Side-chain variants of a minibinder against ribosomal protein eL22

The target is the eukaryotic large ribosomal subunit protein eL22.

Target sequence: MAPTKKNTKTTLKFTVDCSAPVKDGVFDIASYEKFLKERIKVDGRVGNLGTSVAVTKEGNKMSVSSNIAFSKRYLKYLTKKFLKKHQLRDWMRLIATDKNTYLIKYFNVEADEE

Starting minibinder sequence: GLAELQERLRVAAVVILKVAEEVGASKEARRLERILRRVDKISLQEVYDNLETVGEILEELKPKISSKIFRKGEAFIEFFKQLAAEELSQ

This is the structural model for those sequences.
Amino acid sequence: MAPTKKNTKTTLKFTVDCSAPVKDGVFDIASYEKFLKERIKVDGRVGNLGTSVAVTKEGNKMSVSSNIAFSKRYLKYLTKKFLKKHQLRDWMRLIATDKNTYLIKYFNVEADEE
Amino acid sequence: GLAELQERLRVAAVVILKVAEEVGASKEARRLERILRRVDKISLQEVYDNLETVGEILEELKPKISSKIFRKGEAFIEFFKQLAAEELSQ
Repeated sequence: MAPTKKNTKTTLKFTVDCSAPVKDGVFDIASYEKFLKERIKVDGRVGNLGTSVAVTKEGNKMSVSSNIAFSKRYLKYLTKKFLKKHQLRDWMRLIATDKNTYLIKYFNVEADEE
Repeated sequence: GLAELQERLRVAAVVILKVAEEVGASKEARRLERILRRVDKISLQEVYDNLETVGEILEELKPKISSKIFRKGEAFIEFFKQLAAEELSQ
């Protein structure tokens, strides 16, 4: 779900661990950070993060912190869009490793990644 | 430009390297590693030539992989070859 200006009482933080593809030189984490900053919608508008949503690179991981409603599924959706833009969607998948974290792994051809 | 197409070659080579490693194809994996070591230092014509080589390596892997993986890899490599060929034609 795209973020709105409905403030939450707790800060939400979700992380995408990009370590494997970053180490292989096929995933540009700076480009990913820029993509997220440009594509996250707040109040239906892109480029409107303000103080509501922060995108932070932490080594080979990307974190999104939010004071407003922001879903883990929305982060997965945007990340799949980034992978598609770079022709990696068919070769990489996001695995939920805990409630707040996705891991980017290389494909398993029998995987039912959508 | 050249840097973008070098990156496309890197992506293709890494993906096919992962396929080769999964099926234990060590000779093919070593060939892909050699391509990757030079990817930042090659000309646009060499990018095209190495994409052709990655395609040849995928053909060598064909009997060891599913037809689904093969077709995905084939389309993937062909797309990048077309991008490189368009750049060469300028």

Every structure and outcome described here is a computed prediction, and none rests on measurement.

The first candidate carries I69M and G73Y in helix 4 of the binder, and is predicted to bind worse than the starting design. Originally, binder I69 rests against target V109, and binder G73 grazes target W91. The mutant cannot be placed reliably on the target, so its contacts are unknown. A tyrosine may be too bulky for the space beside a glycine, but its effect cannot be separated from that of the methionine. The starting design remains the current lead.

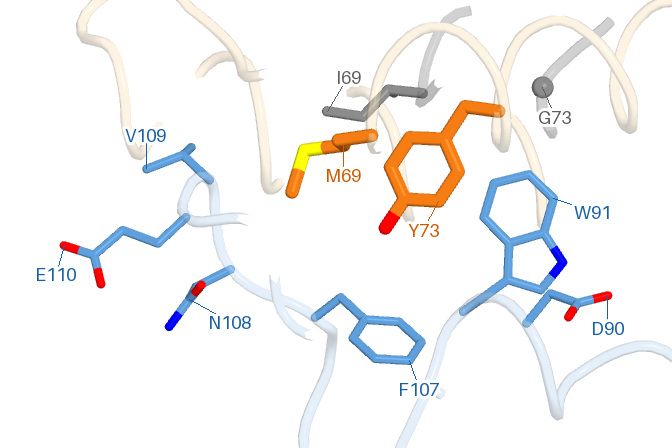
Binder mutations I69M and G73Y near target W91, F107 and V109, with old side chains in gray, new ones in orange and target residues in blue. These views use one predicted model apiece and draw its polar contacts as dashes; a bond that most other predictions lack is treated as absent in the text.

With R10K in helix 1, predicted binding is essentially unchanged. Lysine lies against target G25 as arginine does, which suggests that either long, positive side chain can cover this loop. Elsewhere, binder F79 loses contact with target Q87 at no evident cost. The mutation is not kept.

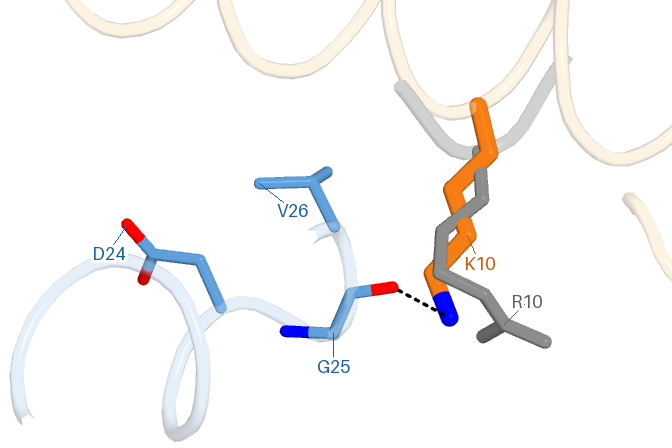
Binder mutation R10K beside target D24, G25 and V26.

The next candidate carries E22Q, also in helix 1, and the modelled interface improves greatly. The glutamate only brushes target F107, whereas the glutamine hydrogen-bonds to the backbone of target F107 and V109 and fits against N108 and V109 in that loop. The side chains are nearly the same size, so the likely cause is chemical: an amide can both donate and accept hydrogen bonds along an exposed backbone, while a carboxylate only accepts and is costly to remove from water. This candidate becomes the current lead.

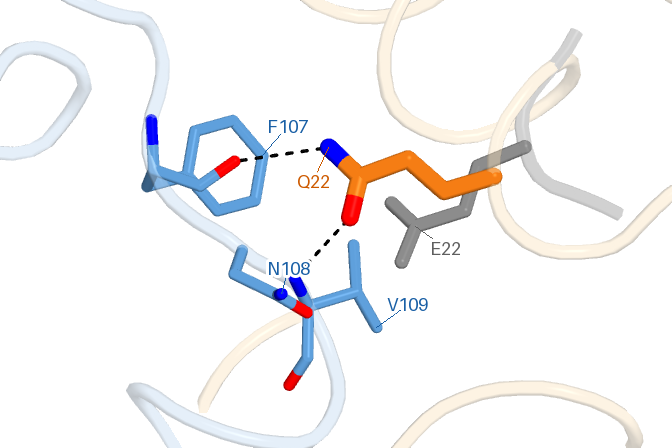
Binder mutation E22Q with target F107, N108 and V109.

Combining V15W in helix 1 with G73W in helix 4 gives a candidate predicted to bind far worse. In the current lead, binder V15 sits against target W91, and binder G73 lies at the fringe of the same residue. No dependable complex emerges for the mutant. Crowding of the new indole rings around the target's own is a plausible cause, and neither mutation is retained.

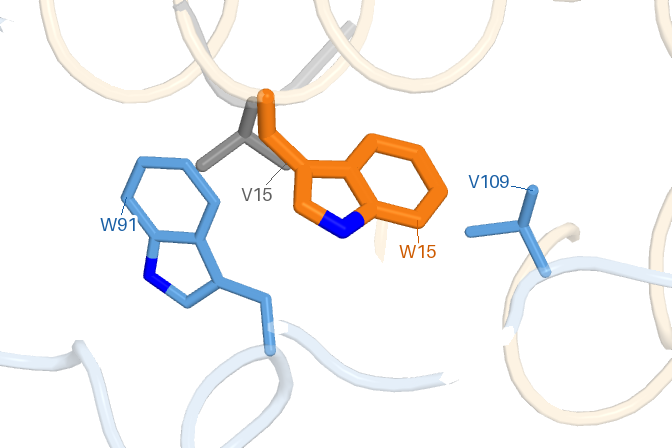
Binder mutation V15W with target W91 and V109.

When V15W is paired with K18L, the modelled interface deteriorates sharply. Binder K18 ordinarily forms a salt bridge with target D24 and leans on target Y106. Leucine cannot supply that charge, and the tryptophan again adds bulk near target W91. The binding geometry is too uncertain to show which matters more, and the current lead stands.

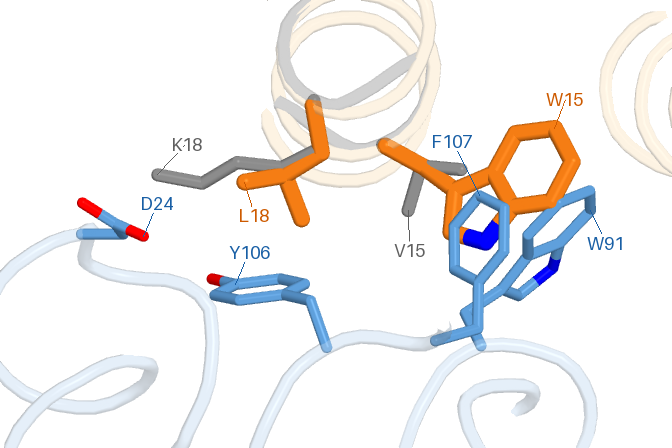
Binder mutations V15W and K18L, laid onto the current lead's pose, with target D24, W91, Y106 and F107.

A candidate with V15W and Q22L is predicted to bind much worse. It too has no trustworthy placement on the target. A leucine side chain cannot make the hydrogen bonds that binder Q22 offers to target F107 and V109, but V15W, common to the recent large losses, could be sufficient cause. The pair is set aside.

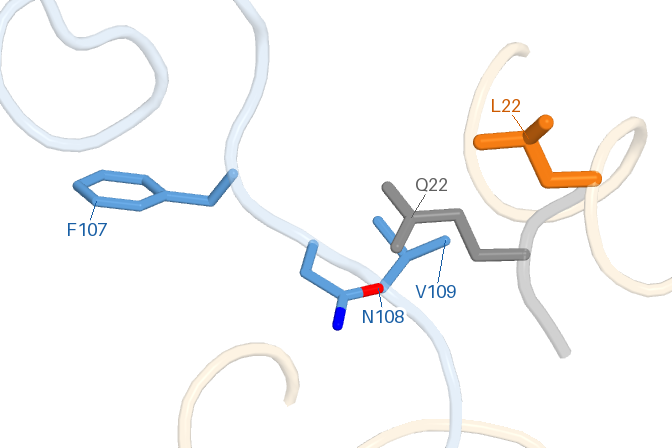
Binder mutation Q22L beside target F107, N108 and V109.

Next, Q22E is combined with K68R in helix 4, and the modelled interface deteriorates severely. The restored glutamate touches target V109 but loses the hydrogen bonds to the target backbone. Binder K68 only skims target E113, while the arginine reaches target D112 and forms a salt bridge. That new charge pair apparently falls well short of replacing the amide's bonds, so the current lead keeps Q22 and K68.

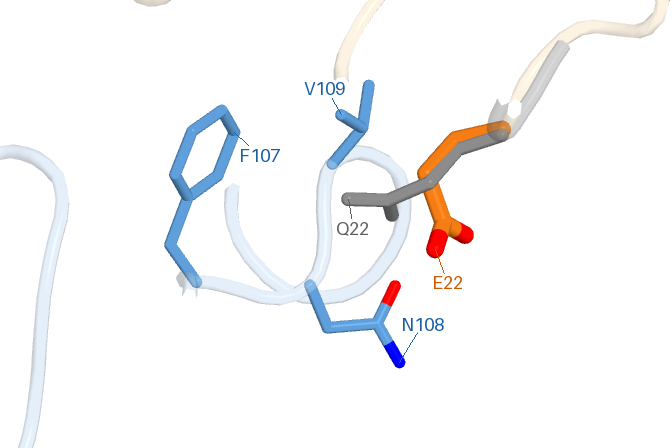
Binder mutation Q22E with target F107, N108 and V109.

The helix 4 mutations K68M and F80L together are predicted to weaken binding. The methionine lies against target D112, with no charge to complement it. Binder F80 contacts target Q87, but the shorter leucine finds no lasting partner, and neighbouring F79 also parts from that glutamine. New contacts from binder V11, V15 and I69 to target L88, F107 and V109, respectively, do not make up the difference. Either mutation could be responsible, and both are dropped.

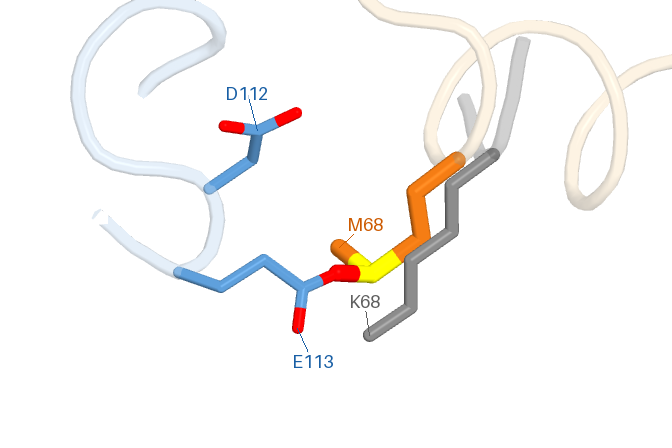
Binder mutation K68M near target D112 and E113.

On its own, V15W is predicted to bind far worse than the current lead. The tryptophan still meets target W91, but the surrounding interface shifts. Binder R10, V14 and V19 lose their respective contacts with target G25, Y106 and F107. In exchange, binder V11 reaches target W91, while target V109 gains a contact with binder I69 and a backbone hydrogen bond with binder S66. The large ring seems to unseat helix 1, which could account for much of the loss in the earlier pairs containing it. Valine stays.

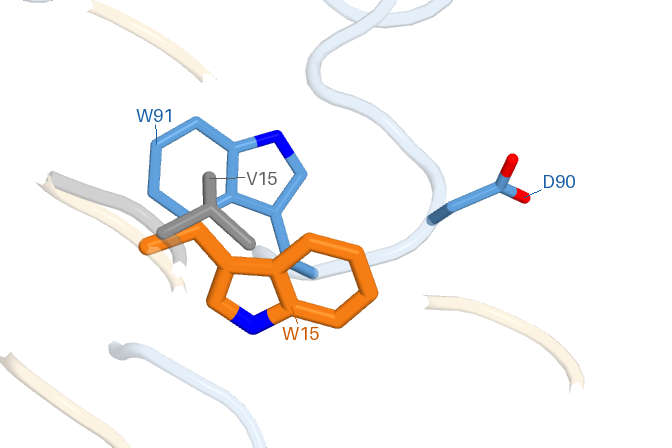
Binder mutation V15W beside target D90 and W91.

With R8N and V19I, both in helix 1, the modelled interface improves. Binder R8 hydrogen-bonds to target Q87, whereas the asparagine has no consistent contact. At binder position 19, isoleucine meets target F107 and V109 just as valine does. Its extra carbon may fill this hydrophobic patch more snugly, although the contacts do not explain the gain and neither mutation is tested alone. Both pass into the new current lead.

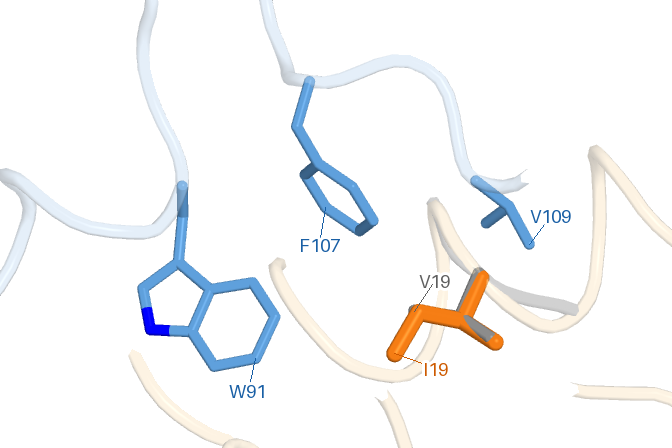
Binder mutation V19I with target W91, F107 and V109.

The mutation I65V, in a binder loop, makes no appreciable difference to predicted binding. The isoleucine has only a glancing contact with target V109, and the smaller valine has none that persists. This peripheral contact appears to contribute little, and I65 is retained.

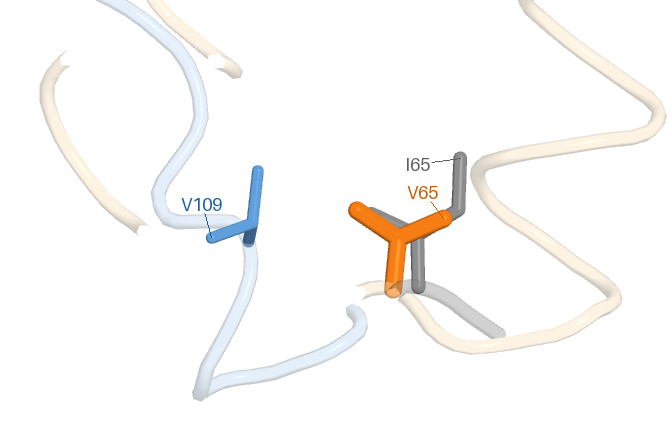
Binder mutation I65V near target V109.

A candidate bearing E7Q in helix 1 and F76L in helix 4 is predicted to bind better. Binder E7 has no regular partner, but the glutamine hydrogen-bonds to the backbone of target G25. Binder F76 touches target Q87 and W91, and the leucine keeps only the tryptophan contact. The gain might come from the new hydrogen bond, the removal of a negative charge or an easier fit beside target W91. The candidate becomes the current lead with both mutations.

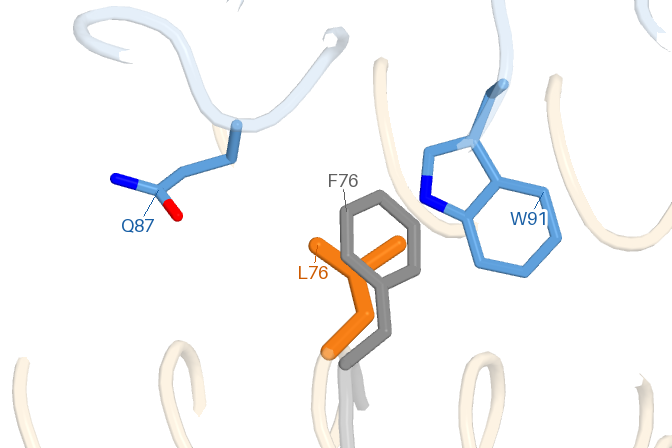
Binder mutation F76L with target Q87 and W91.

Introducing V15L and K18A causes the modelled interface to deteriorate. The leucine keeps valine's contact with target W91 and extends to target Y106, and binder K72 gains a hydrogen bond to the backbone of target D90. Alanine, however, gives up both the salt bridge to target D24 and lysine's contact with target Y106. Losing the lysine is a likely cause, though added bulk at binder position 15 may also count. Neither change is carried forward.

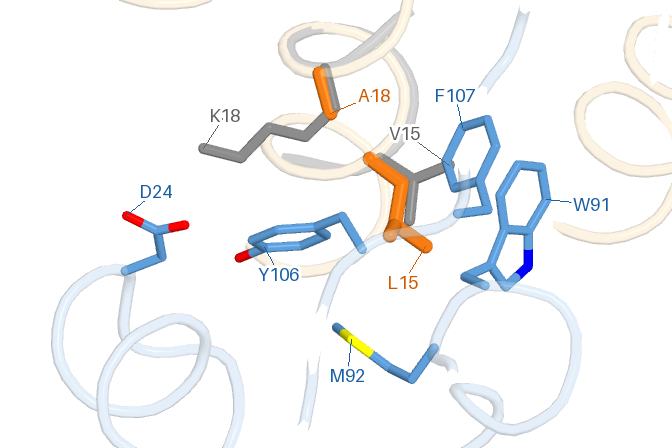
Binder mutations V15L and K18A with target D24, W91 and Y106.

Together, I69M and F80L leave predicted binding about where it is. Binder I69 touches target F107 in the current lead, and the flexible methionine also reaches target V109 and D112. Binder K72 adds a hydrogen bond to the backbone of target D90 and a salt bridge to target D112, while the leucine retains only a trace of phenylalanine's contact with target Q87. Gains and losses may cancel, or all may be minor. The current lead is unchanged.

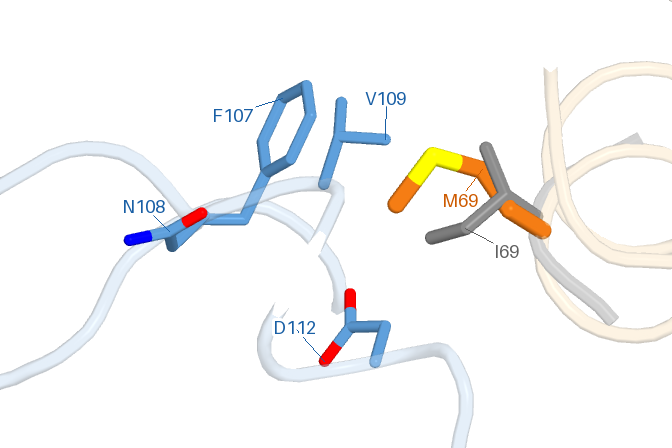
Binder mutation I69M near target F107, V109 and D112.

The single mutant V11F, in helix 1, is predicted to bind worse. Valine nestles against target V26 and L88. Phenylalanine keeps these partners and adds target Q87 and W91, but binder F80 loses its hold on target Q87. The ring may be intruding where helix 4 meets the target, so that touching more residues yields a poorer fit. Valine is kept.

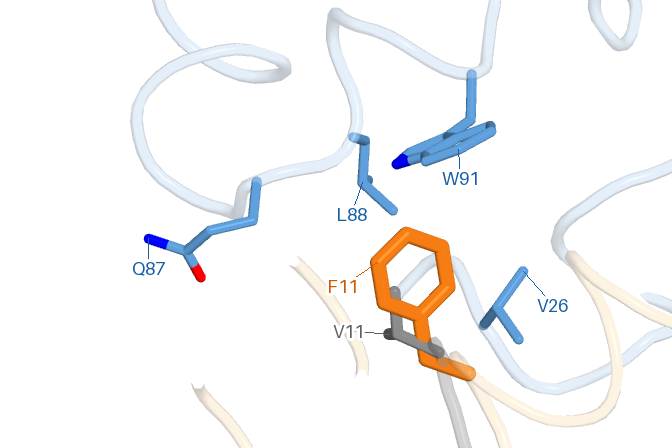
Binder mutation V11F among target V26, Q87, L88 and W91.

With Q7L in helix 1 and K27E in helix 2, the modelled interface neither improves nor deteriorates noticeably. Leucine loses glutamine's hydrogen bond to target G25 and only skirts target G25 and V26. Binder position 27 makes no sustained contact with either charge. The hydrogen bond therefore looks dispensable, which cautions against crediting it for the earlier gain from E7Q and F76L. The pair is not adopted.

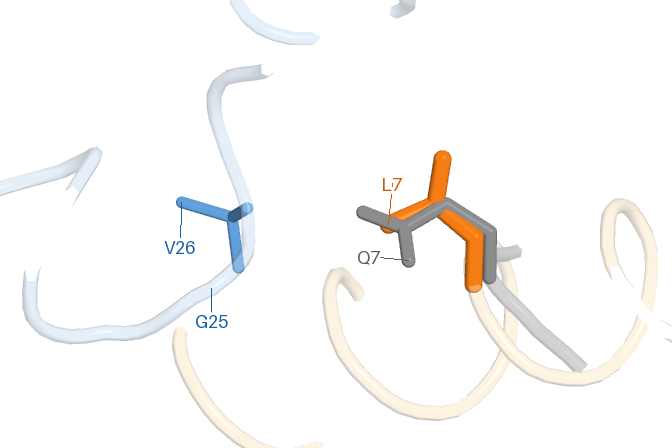
Binder mutation Q7L beside target G25 and V26.

Applied to the current lead, R10K is predicted to bind about equally well. Arginine covers target G25 and V26, while lysine touches only the glycine. As in the starting design, the position seems to tolerate either basic residue, and R10 remains.

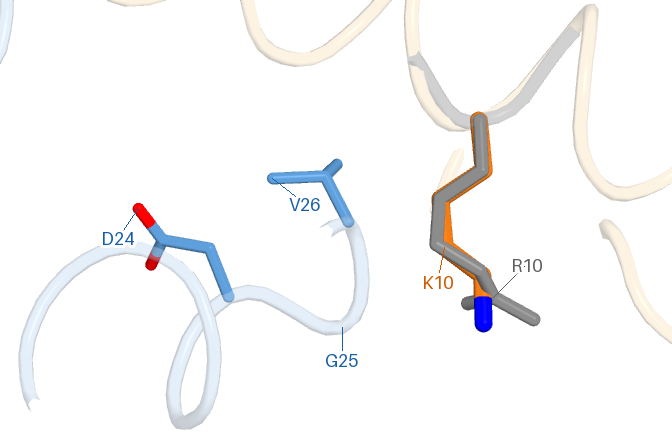
Binder mutation R10K with target D24, G25 and V26.

The best design overall carries E7Q, R8N, V19I, E22Q and F76L. It is predicted to bind far better than the starting design, and its interface is modelled with confidence.

Final sequence: GLAELQQNLRVAAVVILKIAEQVGASKEARRLERILRRVDKISLQEVYDNLETVGEILEELKPKISSKIFRKGEALIEFFKQLAAEELSQ

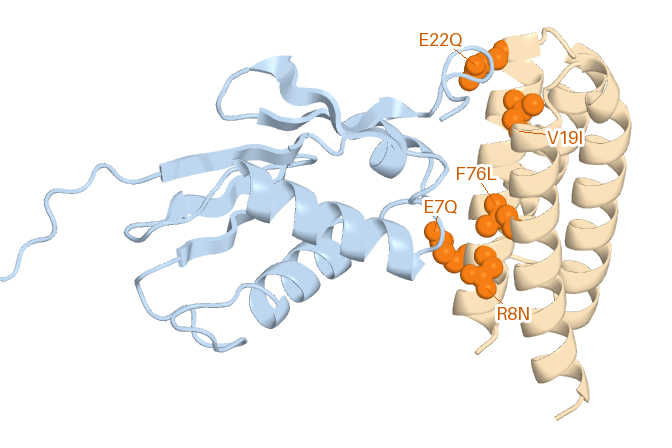
The whole final complex, with the target in pale blue, the binder in pale orange and side chains that differ from the start as orange spheres.

The predictions favor a binder whose helix 1 spans target D24 to V26, W91 and Y106 to V109. The clearest preference is for glutamine at binder position 22, where an amide can hydrogen-bond to the backbone of target F107 and V109. Compact hydrophobic residues suit the middle of the helix: binder V11 against target V26 and L88, binder V14 against target D24, V26 and Y106, and binder V15 against target W91. Binder K18 supplies a positive partner for target D24, and binder I19 covers target F107 and V109.

Helix 4 completes the modelled interface, with binder L76 on target W91, binder F79 and F80 on target Q87, and binder K68 paired with target E114. The support for binder I19 and L76, and for keeping K18, comes only from paired mutations, while binder positions 7, 10 and 65 appear tolerant of the changes tried. The predictions argue against aromatic bulk at binder positions 11 and 15, and possibly 73, and against giving up the amide at 22 or, less certainly, the charge at 18. On this surface, side chains of fitting size and chemistry are expected to do more than larger ones that merely reach further.